# Reading a minibinder interface on an EthD domain protein

The surface this binder covers is a patch of helix, loop and strand on an EthD domain-containing protein from Sphingopyxis sp., where hydrophobic side chains mingle with polar and charged ones. The binder is a helical miniprotein of 63 residues.

Target: MYKLVVLLRKNPALSREEFIDRYENGEVQAMLAAAGKPLLYRRSYVVRPVGGHGVDAEPMTEFPFDVITEVGFPDKAASDEWFAKSNVPEVNSIADEIFAADRFLYAFELEEHVTSNGEPCLEERF

Starting binder: GKEELKKEVKELLAEAREAAKDDPLNAQTPRPVKSTLEKNPNMSEEELRKLIDILRRLIKMMQ

Here is the predicted structure of the unmutated complex.
């Protein structure tokens, strides 16, 4: 699987709840309509940092990212096609309202290694 | 001033577009900056310098 991750900041004018609603019900739906389904499309909304800030750490006053978005494809060509198809006003108008302008600085291709899961995903047929 | 910084943003947008033309993902990376400039005509100098920084970093990543 060819996998990308994007680390995204919300528009600070939006509450967390408004951002999640507009991402899930707006931008994601526009992406799917314009470009179709990737093999994986996951949004993980950050609740709080954990690392050196566990349960006893002081709250962070600044957090650089609000959501971790992962997309997966059969190969790079499929990824390139998906992003090309998503470059339309219906997607861009929502994305430009809800995300920071620097969002493409924090997009990464991944080499993924997995230890814990040999089980079928919930969407697989039996 | 602001007008010189806006001119620099526009020049960097053109440079990024030219640098990215052979990669579909790279071709899209400057678009949020262009949209921000167009939608915010009264941006401060500090905000304009942030856009310049983003574009310079994007261009570097394309090289």
């Amino acid at each position: 699987m060819y996998k990308l991750v994007v680390l995204l900041r919300k528009n600070p004018a939006l509450s967390r709840e408004e951002f999640i609603d507009r991402y899930e019900n707006g931008e994601v739906q526009a992406m799917l309509a314009a470009a179709g389904k990737p093999l994986l499309y996951r949004r993980s909304y950050v609740v709080r940092p954990v690392g050196g800030h566990g349960v006893d750490a002081e709250p962070m006053t600044e957090f650089p990212f609000d959501v971790i978005t992962e997309v997966g494809f059969p190969d790079k060509a499929a990824s390139d096609e998906w992003f090309a198809k998503s470059n339309v006003p219906e997607v861009n108008s929502i994305a430009d309202e809800i995300f920071a302008a620097d969002r493409f600085l924090y997009a990464f291709e991944l080499e993924e290694h997995v230890t814990s899961n040999g089980e079928p995903c919930l969407e697989e047929r039996f | 001033g602001k007008e010189e910084l806006k001119k620099e943003v526009k020049e960097l947008l053109a440079e990024a577009r030219e640098a990215a033309k052979d990669d579909p993902l790279n071709a899209q990376t400057p678009r949020p900056v262009k949209s921000t400039l167009e939608k915010n005509p009264n941006m401060s100098e500090e905000e304009l310098r942030k856009l310049i920084d983003i574009l310079r970093r994007l261009i570097k990543m394309m090289q």

All structures and outcomes here are computed, with no measured affinities behind them. Every swap is made in the binder, and each design is built from, and compared with, the best design so far.

## Design 1

Binder R31, in helix 2, hydrogen-bonds to target N87 and rests against target N92. What does R31F do?

Predicted affinity is far lower, and no reliable binding pose emerges. Phenylalanine cannot supply that hydrogen bond, and its ring probably suits these polar neighbours poorly.

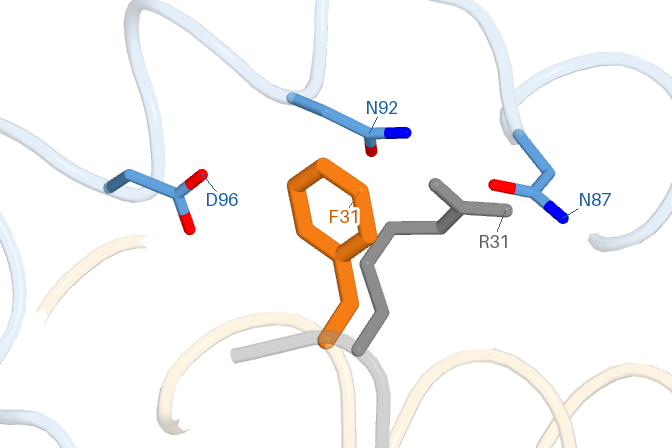
R31F near target N87, N92 and D96, with the old side chain gray, the new one orange and target residues blue. The close-ups each come from a single predicted structure, whose polar contacts are dashed; some don't hold up in repeat predictions, and the text doesn't count them.

## Design 2

Binder V33 and T36, both in helix 2, only graze target A101. How does V33Q/T36I fare?

The calculation strongly disfavors it and cannot place the binder with confidence. Such faint contacts do not explain the loss, and neither swap can be singled out.

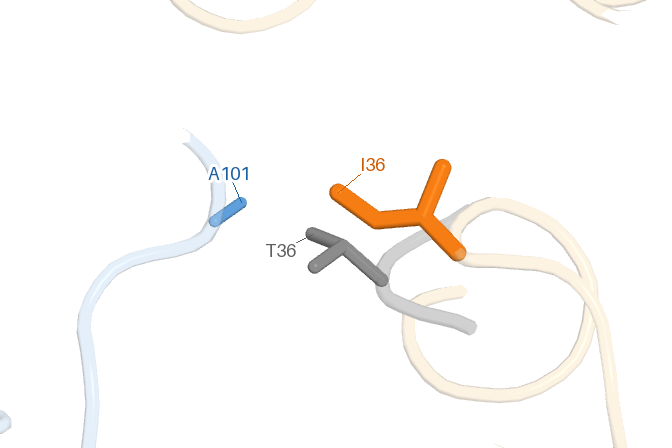
T36I beside target A101, with the variant laid onto the earlier pose.

## Design 3

R31S puts a small polar side chain where arginine meets target N87 and N92. Is the modelled interaction stronger or weaker?

It gets weaker, though less drastically than with phenylalanine, and the pose is uncertain. Serine can hydrogen-bond but is probably too short to reach arginine's partners.

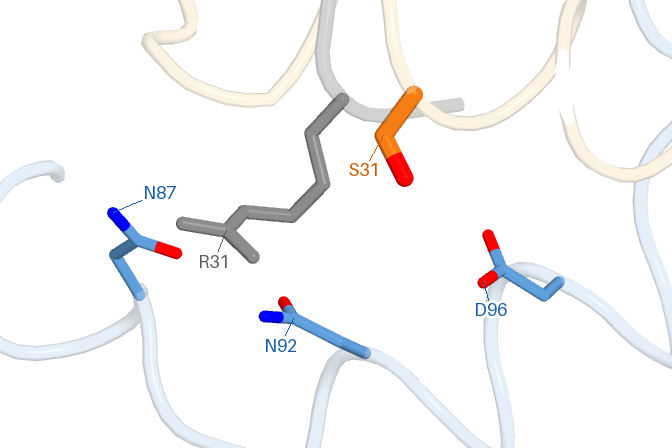
R31S with target N87, N92 and D96.

## Design 4

In helix 2, binder L25 lies against target F83, and binder P32 against target A101, R103 and F104. What follows from L25I/P32V?

The design ranks higher and becomes the best so far. I25 touches both target F83 and F104, while V32 keeps only A101. Binder P24 gains contact with target F83 and A84, and binder D23 moves away from the like charge of target D80. Binder Q28 loses its hydrogen bond to the target F83 backbone, and binder T29 leaves F104.

Isoleucine may fit the aromatic pair better, and removing a proline may steady the helix, but their separate effects are unknown.

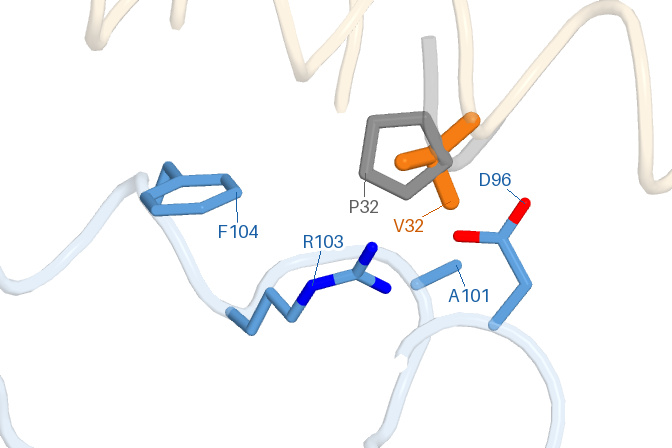
P32V among target D96, A101, R103 and F104.

## Design 5

Binder R31 now touches target N92 and forms a salt bridge with target D96, although it lies near the positive target R103. What is the effect of R31I?

The predicted effect is strongly negative, with no dependable pose. Isoleucine removes any repulsion from R103, but losing arginine's reach and polar tip probably costs more.

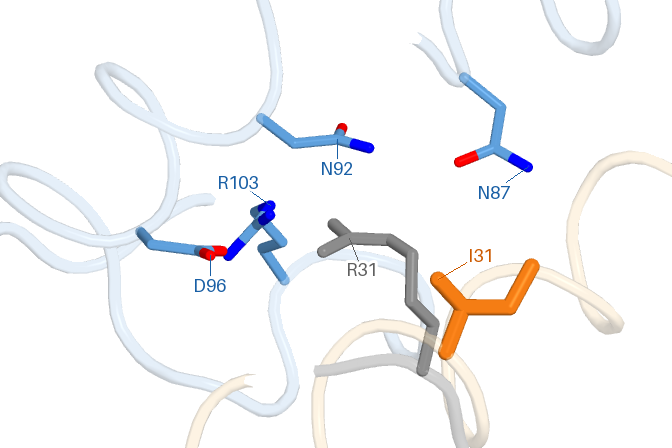
R31I with target N87, N92, D96 and R103.

## Design 6

Binder I25 sits against target F83 and F104. How does the calculation judge I25R?

It is heavily disfavored, and the binder finds no convincing placement. Arginine can stack on aromatic rings, but here it likely brings a charge into a spot better filled by a compact hydrocarbon.

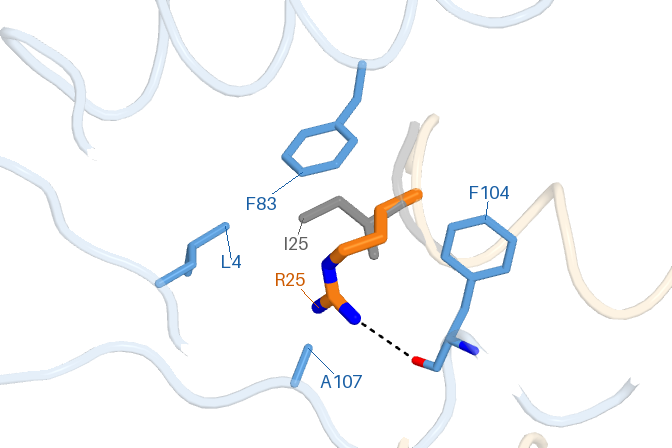
I25R with target L4, F83, F104 and A107.

## Design 7

Binder P24, in the loop before helix 2, touches target D80, F83 and A84. Binder R57, in helix 3, lies on target L105 and hydrogen-bonds to target Y106. Where does P24K/R57K rank?

It ranks higher, and both swaps are carried forward. K24 touches only target D80, while K57 keeps both of arginine's contacts. Binder R31 trades target N92 and D96 for packing and a hydrogen bond at N87, and binder V32 gains target F104.

A positive charge near D80 may help, although no salt bridge is modelled there. The gain belongs to the pair.

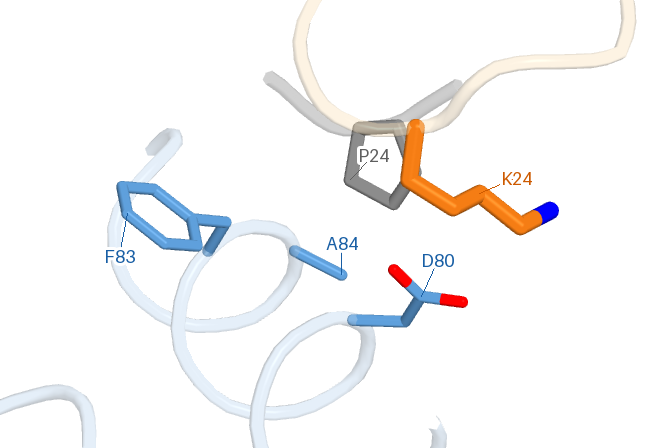
P24K beside target D80, F83 and A84.

## Design 8

Binder N26, early in helix 2, just brushes target F104. What happens with N26P?

The modelled interaction gets much weaker, and no trustworthy pose remains. With so little contact to lose, the cause may lie in the backbone: proline lacks an amide hydrogen and could distort the stretch that presents binder I25 and Q28.

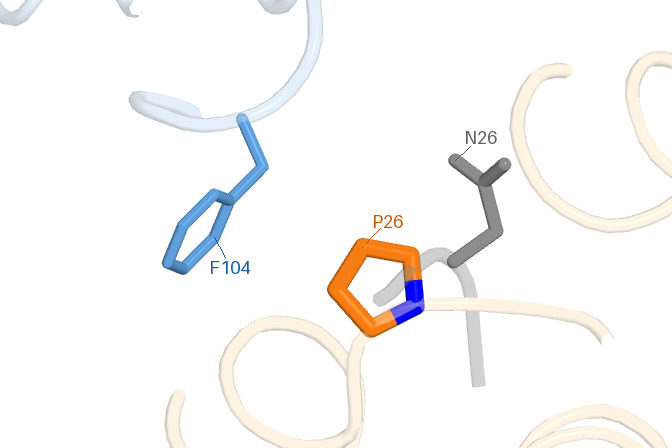
N26P next to target F104.

## Design 9

Binder Q28, in helix 2, packs against target F104. What comes of shortening it with Q28A?

Predicted affinity is much lower, and the binder shifts on the target. A28 makes only glancing contact with target R103. Binder K24 moves from target D80 to N87, binder R31 leaves N87 for a salt bridge with target D96, and binder T29 hydrogen-bonds to the target A101 backbone.

These new polar contacts do not compensate, which suggests that glutamine helps seat the helix.

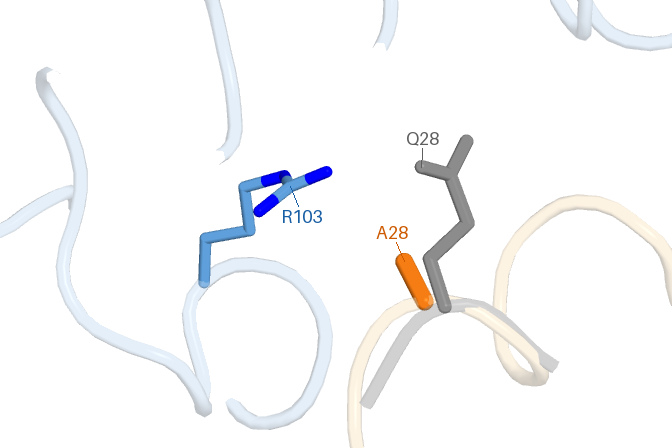
Q28A near target R103, with the old binder laid onto the new pose.

## Design 10

Binder T36 has only marginal contact with target A101. How does T36F compare?

The calculation favors it, making it the best design so far. F36 packs against target D96 and A101, and binder S35 regains a hydrogen bond to D96 that it had at the start. The ring probably covers surface that threonine was too small to reach, and as the only swap it earns the credit.

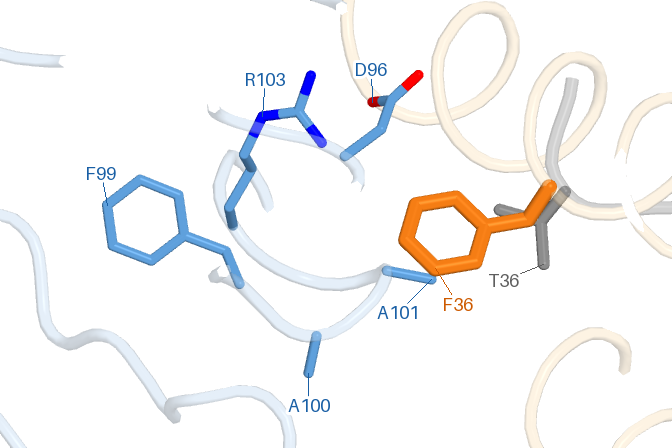
T36F with target D96, F99, A100, A101 and R103.

## Design 11

Binder Q28 rests on target F104, and binder K39, further along helix 2, forms a salt bridge with target D96. What does Q28E/K39V do to predicted affinity?

It is far lower, with no well-defined pose. Glutamate keeps glutamine's shape but puts a charge beside an aromatic ring, while valine cannot pair with D96. Either could contribute.

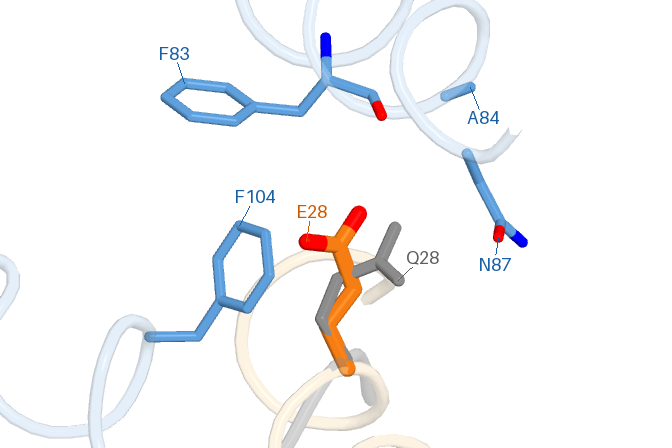
Q28E with target F83, A84, N87 and F104, the variant laid onto the earlier pose.

## Design 12

Q28V/K39N changes the same binder residues, which meet target F104 and D96 respectively. How does this uncharged pair do?

It ranks far lower, again without a credible pose. Valine is shorter than glutamine and branches near the backbone, so it may fit poorly against F104. Asparagine also gives up the salt bridge, leaving the cause unresolved.

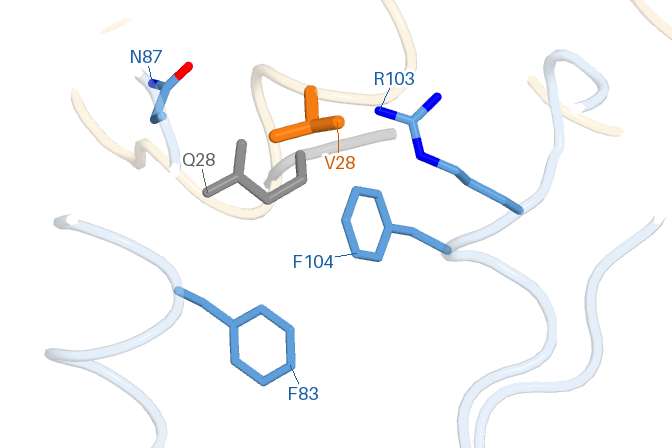
Q28V with target F83, N87, R103 and F104.

## Design 13

K39A/K57R changes the binder lysine paired with target D96 and the one contacting target L105 and Y106. Which way does the prediction move?

The predicted effect is negative. A39 has no lasting contact with the target, while R57 keeps the L105 packing and the Y106 hydrogen bond. The lost salt bridge is the visible difference, but a cost from arginine cannot be excluded.

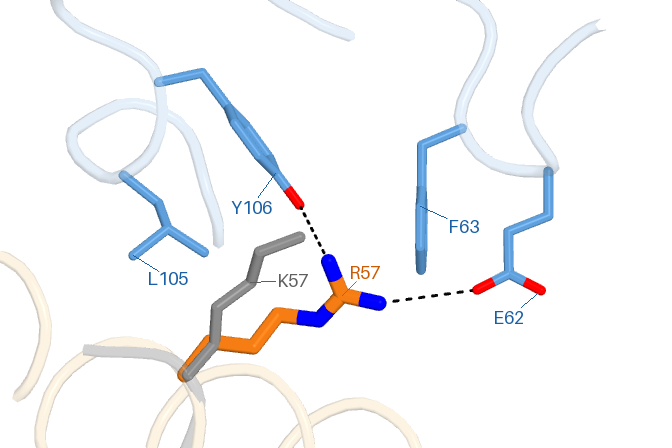
K57R with target E62, F63, L105 and Y106.

## Design 14

Binder R31 touches and hydrogen-bonds to target N87, still close to target R103. What results from R31Y?

The modelled interaction is much weaker, and the binder's placement is unreliable. Tyrosine can donate a hydrogen bond, but its rigid, neutral ring probably cannot imitate arginine's flexible, charged side chain.

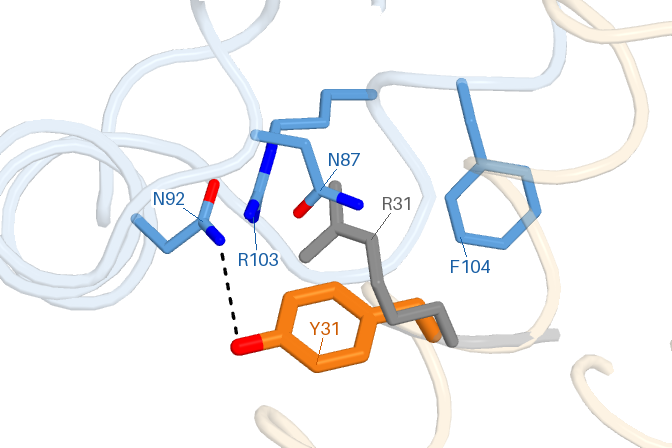
R31Y with target N87, N92, R103 and F104.

## Design 15

Binder N40, in the loop after helix 2, makes no steady contact with the target. What is the outcome of N40D?

Predicted affinity is higher, and the swap is kept. D40 has no steady target contact either, but binder F36 now also reaches target A100, while binder K39 loses its salt bridge with target D96.

The effect seems indirect, perhaps an adjustment at the helix end, and the contacts do not fully explain it. That salt bridge appears dispensable, at least here.

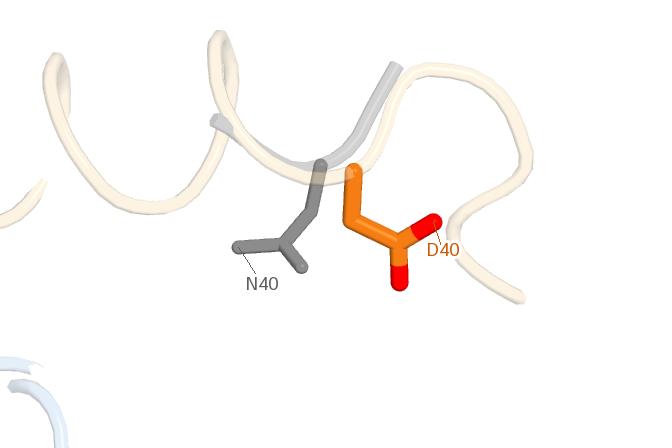
N40D, with no target residue close enough to be drawn.

## Design 16

Binder Q28 lies against target F104, and binder R31 hydrogen-bonds to target N87. How does Q28N/R31I rank?

It ranks far lower, and no firm pose is found. R31I alone was strongly disfavored in an earlier background and could account for this, so little is learned about asparagine at position 28.

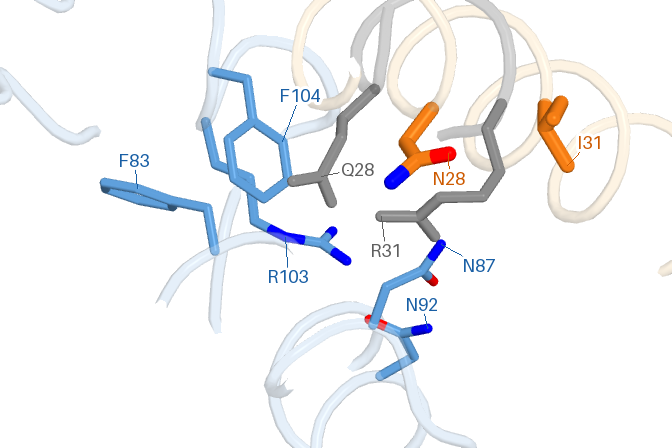
Q28N/R31I with target F83, N87, N92, R103 and F104, the variant laid onto the earlier pose.

## Design 17

R31N places an amide where arginine hydrogen-bonds to target N87. What does the calculation make of it?

The swap is strongly disfavored and leaves the pose in doubt. As with serine, hydrogen-bonding ability seems insufficient without arginine's length and charge.

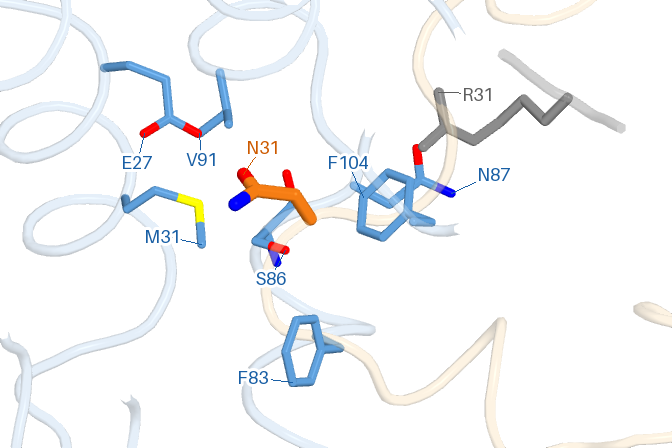
R31N with target F83, S86, N87 and F104, the variant laid onto the earlier pose.

## What the predictions favor

Design 15 is the best overall, carrying P24K/L25I/P32V/T36F/N40D/R57K. It ranks far higher than the start, and its interface is predicted with confidence.

Final binder: GKEELKKEVKELLAEAREAAKDDKINAQTPRVVKSFLEKDPNMSEEELRKLIDILRKLIKMMQ

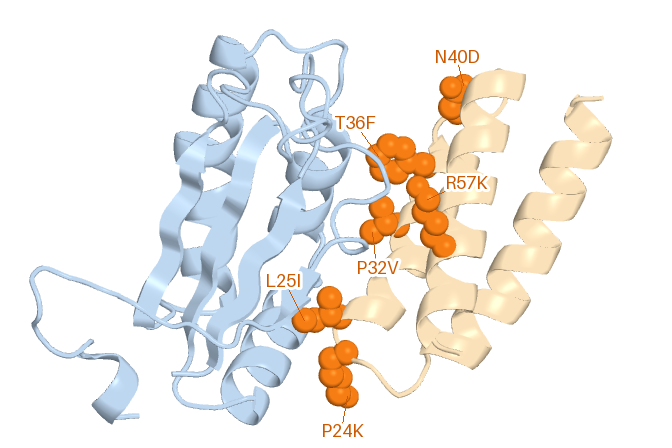
The final complex, with the target pale blue, the binder pale orange and side chains that differ from the start as orange spheres.

The predictions favor a helix 2 that lays hydrophobic side chains along the target: binder I25 on target F83 and F104, binder V32 on target A101, R103 and F104, and a large ring at binder position 36 over target D96, A100 and A101. From helix 3, binder K57, L58 and M61 cover target L105, and binder I54 meets target A101 and D102. Positions 54, 58 and 61 were never varied.

Among the polar residues, the calculation favors a long, neutral glutamine at binder position 28, against target F104, and arginine at 31, which reaches target N87 and outranks every replacement tried. Binder S35 and K57 hydrogen-bond to target D96 and Y106 respectively. At the edges, binder K24 sits beside target D80, and binder D40 appears to help indirectly.

The changes to avoid, by these predictions, are arginine at binder position 25, proline at 26, trimming Q28 to alanine, and exchanging R31 for an aromatic, branched or short polar side chain.